# An antibody Fv against a peptidase A2 domain protein

The target is a peptidase A2 domain-containing protein from Chloroflexota: MFLKVLVHSSGHPDITRNIRAKLDTGADVSAIPASLAKELGLRPESQLLVEGYDLNLVTLHTYYIALVVAQVRFRRLEVITFPEEYVLLGRDALNHFYARMNGPALTFDLSTSPL

The starting antibody Fv is: VH: QVQLQQSDAELVKPGASVKISCKASGYTSTNGYTHWAKQKPEQGLEWIGYITLDNGYAKYNEKFKGKATLTADKSSSTAYMQLNSLTSEDSAVYFCKRTGVIHWGQGTTLTVSS VL: DIQMTQSPASLSVSVGETVTITCRASENIGNALAWYQQKQGKSPQLLVYAAAFLLDGVPSRFSGSGSGTQYSLKINSLQSEDFGSYYCQHVDEYPLTFGGGTRLEIK

Backbone model:
């Protein structure tokens, strides 16, 4: 189940891409496609220690993006990259919203107010 | 902080080829896309395509396949666009822009004249 | 390919007037739309990104709006430095097509 979001570099909004995103309440940190980080010209900012499903800890580079979800802009969201072709919205983004799932319609609603 | 500098204006004859450069001065990631656009005098803009500096992968607007060839030199942070088999329809200003850099290159004027 | 239909093609107005320029996309672009200003002999300059967000330093008399397939750039209380050409561009998917442009001239 996906929704559309807008992504650009946090400091350089010269290209703002419309891309599908998947909600993942089991993830602490949001992720973007490695291809999108390349397209936007993102530079590595920091490192983050991440626990995978195998419980091993991995050090990953992080990047700053701006993200627009449900008309709310996160001007500076620190993300990792992964090989998928969608944005993964983890709890770092989702904790700012109330969510309503409509399973039969295959839609989500996100709001900064109770739905 | 990063500036894009394009090569000087060109005056060329029909049938010739020309190679326009776009060099980043200042630090930039080897990630990012360098886009190219065409603007005929007092007309609109057309997107030509992009190239990546790190591995030279290029994507073209179908209109410009065969006309434009994009290349890159990673070590000098320079992207190039070669235009082949020039006609008067190719007379235009050509701009580059790179993702992560807010200001476009200054433009390169190409005049194709017999 | 997504087509961008921009109107009007040209407009003759006086300082102090309010103008609206529109772009229609042939399909939903999800606010992946930029507005550029271009002065004679210069490269285009970004004004608005993501349909509605002004680049830092752009005067507040500029505003972008719209969604889906319909988008507008509004200039309130036009100033002499605002004359020039304006372009929309979608950045939803490749190729990244531009609108046909609007030439804004002093009356």

H: and L: mark the binder's heavy and light chains, and residues without a prefix belong to the target. Numbering runs sequentially along each chain, not by an antibody scheme. All structures and outcomes here come from prediction, and no affinity has been measured.

The site spans a helix carrying K38 to L40, a loop from H12 to T16, and strands bearing H8, R17, N18 and R73. The heavy chain meets the helix and forms salt bridges from H:D54 to K38 and from H:K97 to D14. The light chain covers P13 and the strands. Each step edits the working design, the best so far, and is judged against it.

## The K38 helix and the light-chain flank

Step 1. With H:S29G and H:Y33N in place, the binder is predicted to fall far short of the working design. H:S29 originally rests against R43, and the H:Y33 ring against K38 and E39. The variant has no reliable pose. Both edits shrink a contacting side chain, so lost packing is a plausible cause.

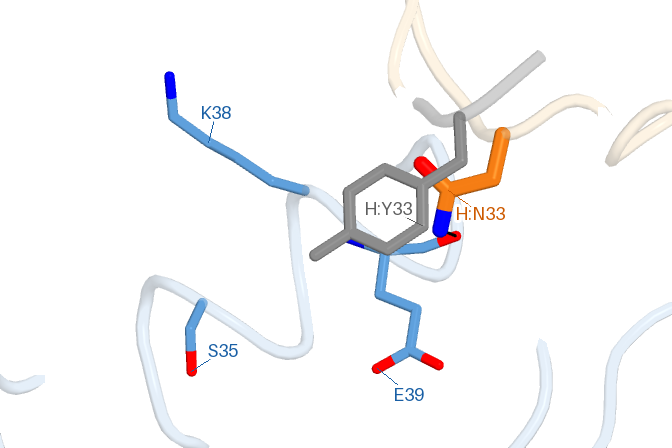
H:Y33N near S35, K38 and E39, with the old side chain gray, the new one orange and target residues blue. The close-ups each come from a single predicted structure, whose polar contacts are dashed; the text counts only contacts that most of the models share.

Step 2. In terms of predicted binding, L:G30R with L:L55V is a step backward. The glycine only grazes L6 and N18. Arginine packs against K4 and N18 and makes a backbone hydrogen bond to N18, but brings its positive charge close to that of K4. Meanwhile, the shorter valine gives up most of leucine's contact with P13. Repulsion, looser packing or both may outweigh the added contacts.

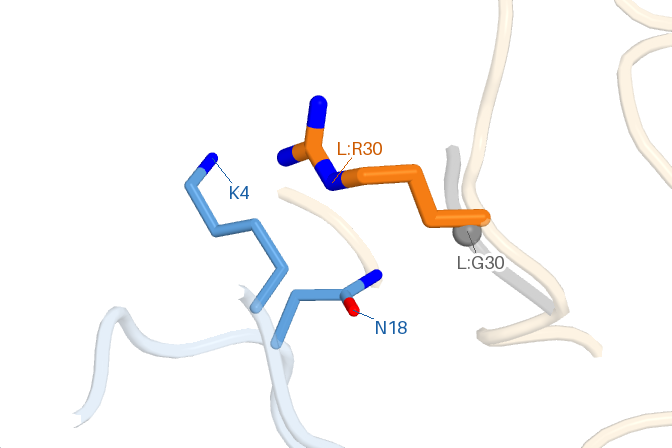
L:G30R beside K4 and N18.

Step 3. For binding to the target, H:N55Y with H:R98N is computed to be strongly detrimental. The original residues merely brush K38 and D14, respectively, and the variant cannot be placed with confidence. Such light contacts do not explain the loss, although removing a positive charge near acidic D14 could contribute.

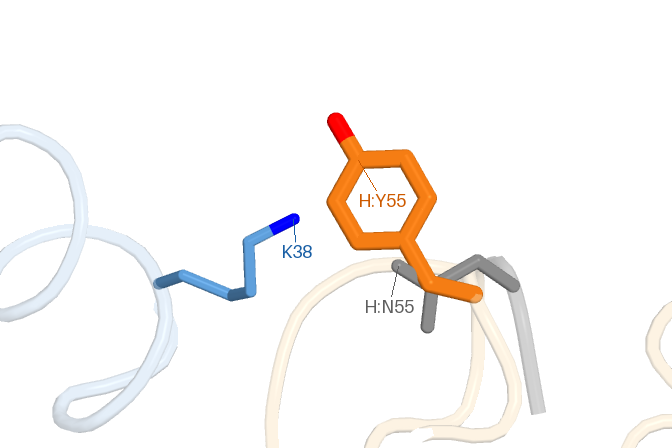
H:N55Y near K38.

Step 4. The form carrying H:T52L and L:Y49R is expected to grip the target far less tightly. H:T52 lies against K38, while the framework residue L:Y49 packs against H8 and P13 and hydrogen-bonds to R73. No dependable pose remains. Leucine may crowd K38, and arginine would replace a ring with a positive charge facing another arginine.

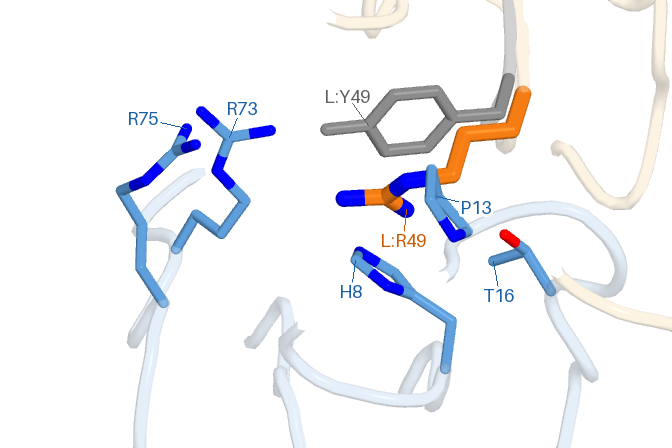
L:Y49R overlaid on the earlier pose, near H8, P13 and R73.

Step 5. In silico, H:G32R with H:N55W should lower affinity sharply. H:G32 makes a main-chain hydrogen bond with the backbone of K38, a close approach that may leave little room for arginine. H:N55 only skims K38, and the variant's placement is uncertain. Both aromatics tried at H:55 fare badly, but each comes with a second edit that could be responsible.

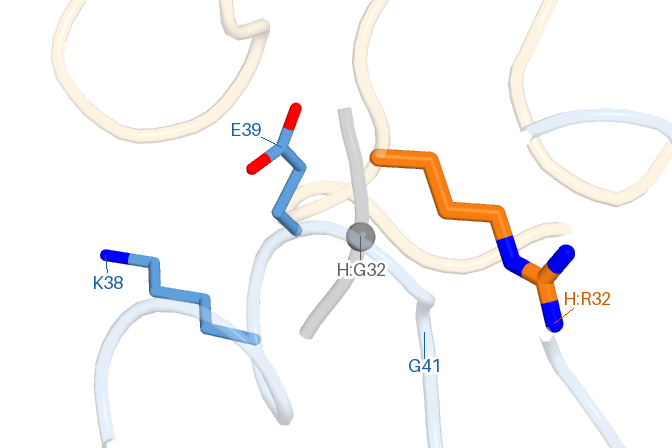
H:G32R near K38, E39 and G41.

## CDR-L3 and the surrounding contacts

Step 6. The predicted verdict on L:A52Q with L:E93K is an improvement. Alanine has no steady contact, whereas glutamine just reaches Q71. At L:93, glutamate and lysine alike only graze R17. Elsewhere, L:A32 gains packing against N18, and H:T99 loses its packing against E39. Lysine is no natural partner for positive R17, so the benefit may be indirect, and neither edit can claim it alone. Both join the working design.

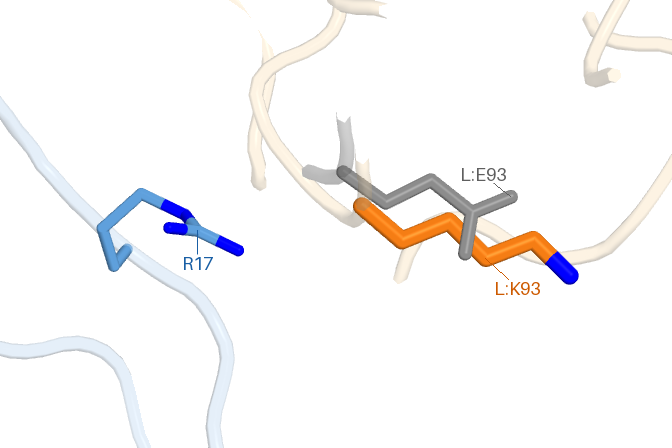
L:E93K near R17.

Step 7. With H:V101R and L:K93D in place, the modelled binder underperforms the working design by a wide margin. Before and after, these positions make only glancing contact with D14 and R17, respectively. The losses lie elsewhere: H:T99 leaves L40, L:A32 leaves N18, and L:I29 drops a backbone hydrogen bond to N18. Both new charges look complementary to the target, yet neither forms a salt bridge.

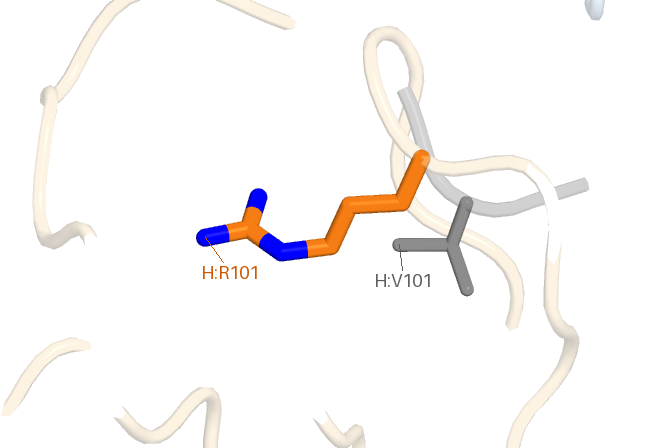
H:V101R, with no target residue close enough to draw.

Step 8. For predicted binding, H:T52S with L:D92Y is a long step backward. Serine removes a methyl group from the threonine lying against K38. Tyrosine replaces an aspartate that hydrogen-bonds to N18 and makes a backbone hydrogen bond to R17. No convincing pose emerges. The ring may fit poorly in this polar spot, or H:52 may need threonine's particular shape, which would also fit step 4.

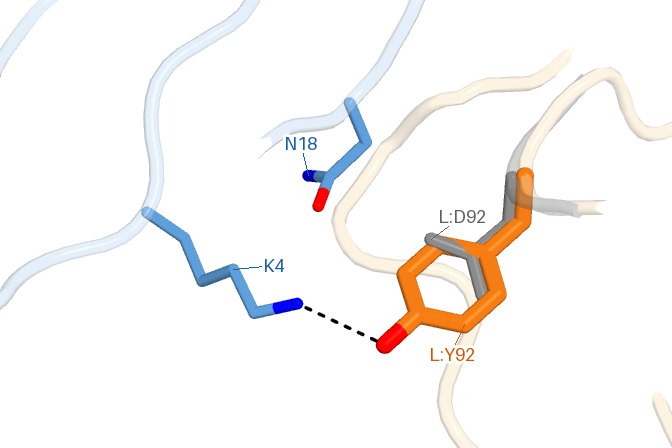
L:D92Y near K4 and N18.

Step 9. The pair L:A32M and L:Y49H is predicted to be highly detrimental to binding, and leaves the pose unresolved. L:A32 sits against N18, where methionine may be too long. Histidine keeps a ring at L:49 for H8 and P13, but is shorter than tyrosine and lacks its hydroxyl, so it may not reach R73.

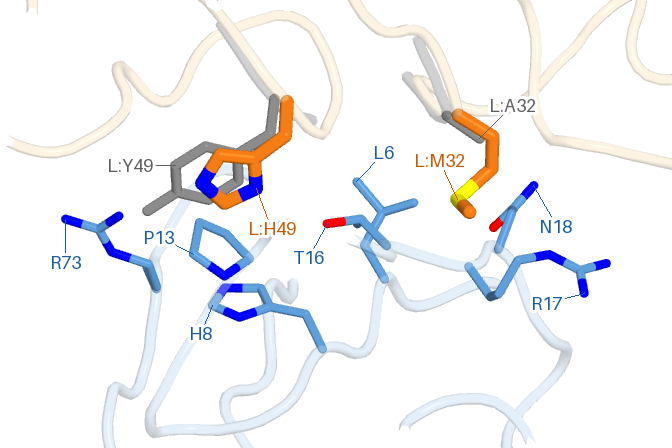
L:Y49H and L:A32M overlaid on the earlier pose, near H8, P13, N18 and R73.

Step 10. The L:P95S form is predicted to grip the target much more tightly. Neither proline nor serine makes steady contact with the target. Instead, H:G100 gains backbone hydrogen bonds to L40 and R43, and H:I102 gains packing against H12. In exchange, H:T99 leaves L40, and L:I29 and L:A32 lose their contacts with N18. Proline restricts the backbone, so replacing it may relax CDR-L3 and let neighboring CDR-H3 settle differently. The working design takes up this edit.

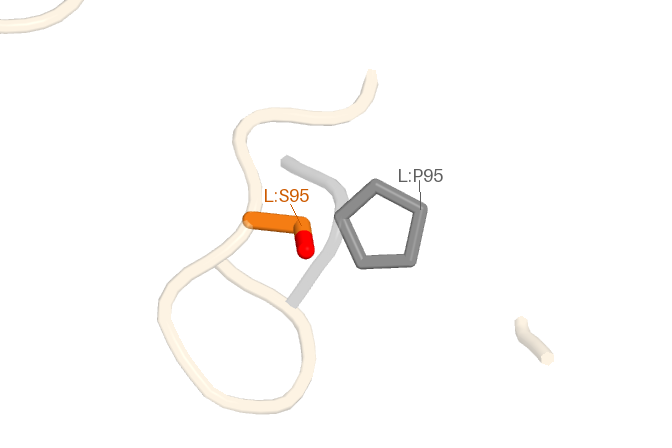
L:P95S, with the old binder overlaid on the new pose and no target residue close enough to draw.

## CDR-H3 and the H12 loop

Step 11. In silico, H:G100R with H:I102T should lower affinity. Arginine hydrogen-bonds to S9 and H12 and packs against both, as well as G41 and R43. However, glycine's backbone bonds to L40 and R43 disappear, and the new charge sits close to positive R43. Threonine also loses isoleucine's packing against H12 and D14. These costs seem to outweigh the new contacts, including a few gained elsewhere.

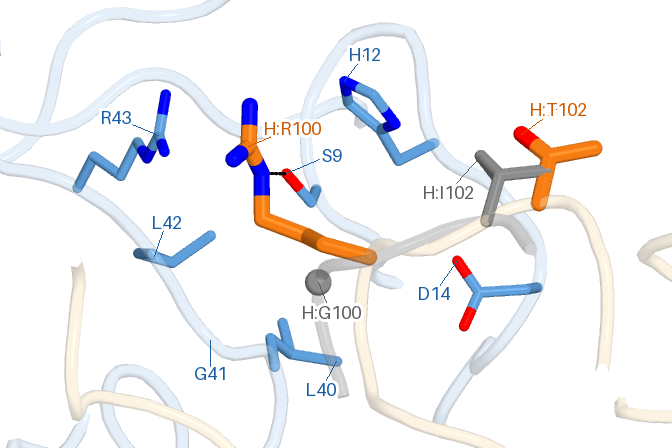
H:G100R and H:I102T near S9, H12, D14, L40 and R43.

Step 12. The computed result for L:Y49K is a major setback, with no trustworthy pose. This single edit isolates the tyrosine that packs against H8 and P13 and bonds to R73. Lysine, arginine and histidine all lack its hydroxyl-tipped ring, which suggests that flat packing and polar reach are needed together. Lysine and arginine may also repel R73.

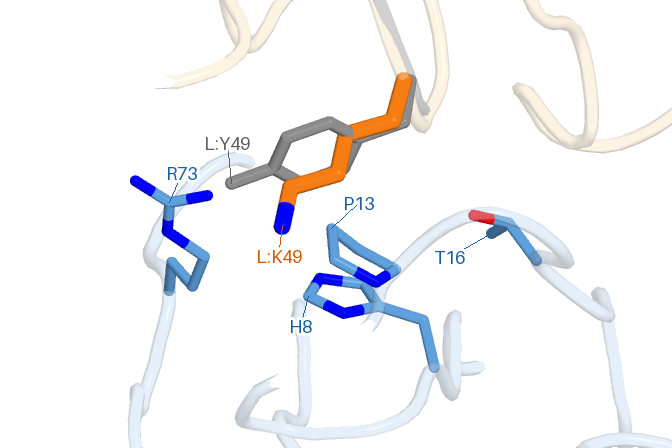
L:Y49K overlaid on the earlier pose, near H8, P13, T16 and R73.

Step 13. With H:S29W and H:I102W in place, the binder is expected to trail the working design. H:S29 now only brushes L42 and P44, and tryptophan there finds no steady contact. At H:102, tryptophan gives up D14 but packs against G11, H12 and P13 and hydrogen-bonds to H12. Despite some other gains, H:N31 loses G41 and L42, and H:G32 loses its backbone bond with K38. The added bulk may pull CDR-H1 away from the helix.

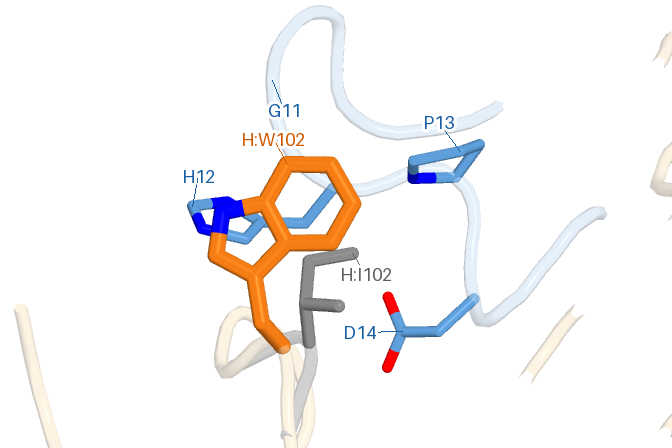
H:I102W beside G11, H12, P13 and D14.

Step 14. In terms of modelled binding, H:Y27R with H:T99D is a large step backward, and no firm pose is found. H:Y27 only grazes R43, but arginine there could repel it. H:T99 packs against I15 and hydrogen-bonds to the backbone of E39. Aspartate lacks threonine's methyl and hydroxyl, and would put a negative charge near acidic D14 and E39.

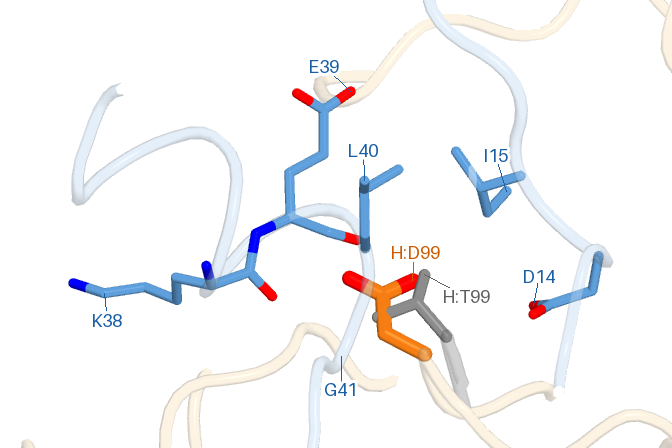
H:T99D overlaid on the earlier pose, near D14, I15, E39 and L40.

## CDR-L1 and the K38 salt bridge

Step 15. For binding, H:D54L with L:A32R is predicted to be severely detrimental, leaving the binder's placement in doubt. Leucine cannot keep aspartate's salt bridge with K38. L:A32 now lies against R17, where arginine would add both bulk and like charge. Crowding would also fit the methionine of step 9, though neither step tests L:32 alone.

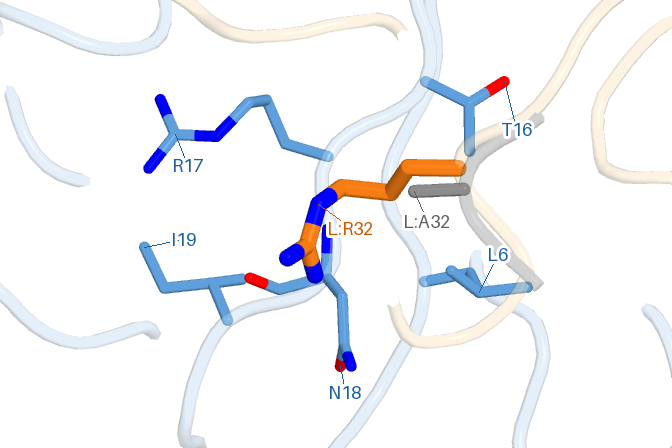
L:A32R overlaid on the earlier pose, near T16, R17 and N18.

Step 16. The L:N31G form is expected to grip the target about as tightly as the working design. Asparagine lightly touches L6 and Q71, and glycine retains only the faint contact with L6. This side chain appears to contribute little, and the edit is not carried forward.

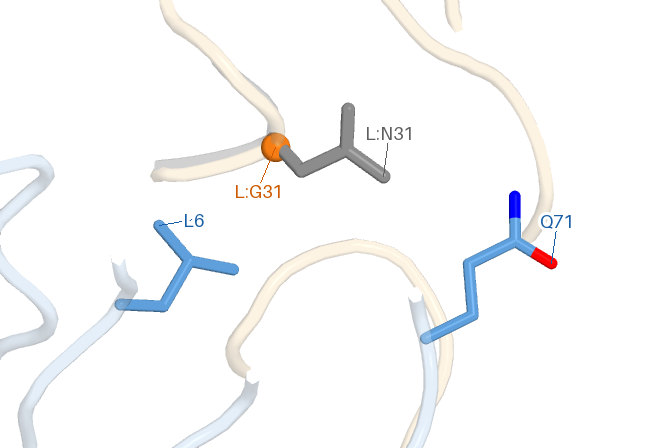
L:N31G near L6 and Q71.

## The interface as a whole

The best design carries L:A52Q, L:E93K and L:P95S. It has a confidently modelled interface and is predicted to bind far better than the start.

Its sequence is: VH: QVQLQQSDAELVKPGASVKISCKASGYTSTNGYTHWAKQKPEQGLEWIGYITLDNGYAKYNEKFKGKATLTADKSSSTAYMQLNSLTSEDSAVYFCKRTGVIHWGQGTTLTVSS VL: DIQMTQSPASLSVSVGETVTITCRASENIGNALAWYQQKQGKSPQLLVYAAQFLLDGVPSRFSGSGSGTQYSLKINSLQSEDFGSYYCQHVDKYSLTFGGGTRLEIK

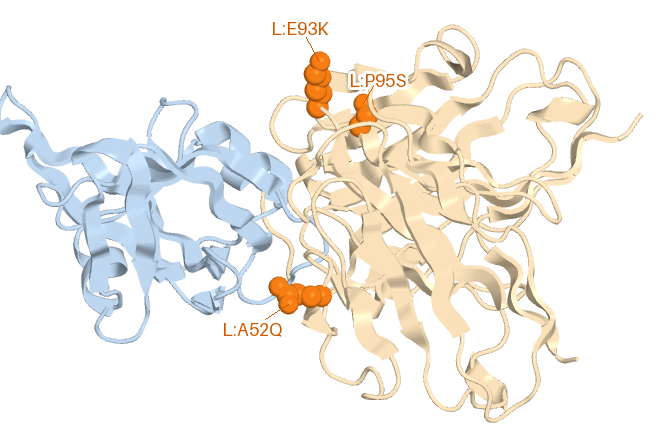
The final complex, with the target pale blue, the binder pale orange and side chains that differ from the start as orange spheres.

The predictions favor tyrosine at L:49, packing against H8 and P13 and bonding to R73. Hydrophobic L:F53 and L:L55 flank it, covering V68, R73 and P13. At the helix, the favored design has acidic H:D54 for K38, aromatic H:Y33 across K38 and E39, and compact H:T52. In CDR-H3, H:K97 pairs with D14, H:T99 bridges I15 and the E39 backbone, and mid-sized, hydrophobic H:I102 meets H12 and D14. Glycines at H:32 and H:100 suit close backbone hydrogen bonding.

Away from the main contacts, serine is favored over proline at L:95, as is the combination of L:Q52 and L:K93.

The predictions argue against replacing L:Y49, enlarging L:A32 or those two glycines, adding positive charge beside K4, R43 or R73, and putting an acid at H:99. Most of these cautions come from paired edits and remain tentative. The evidence for tyrosine at L:49 and serine at L:95 is firmer, because each position is tested alone.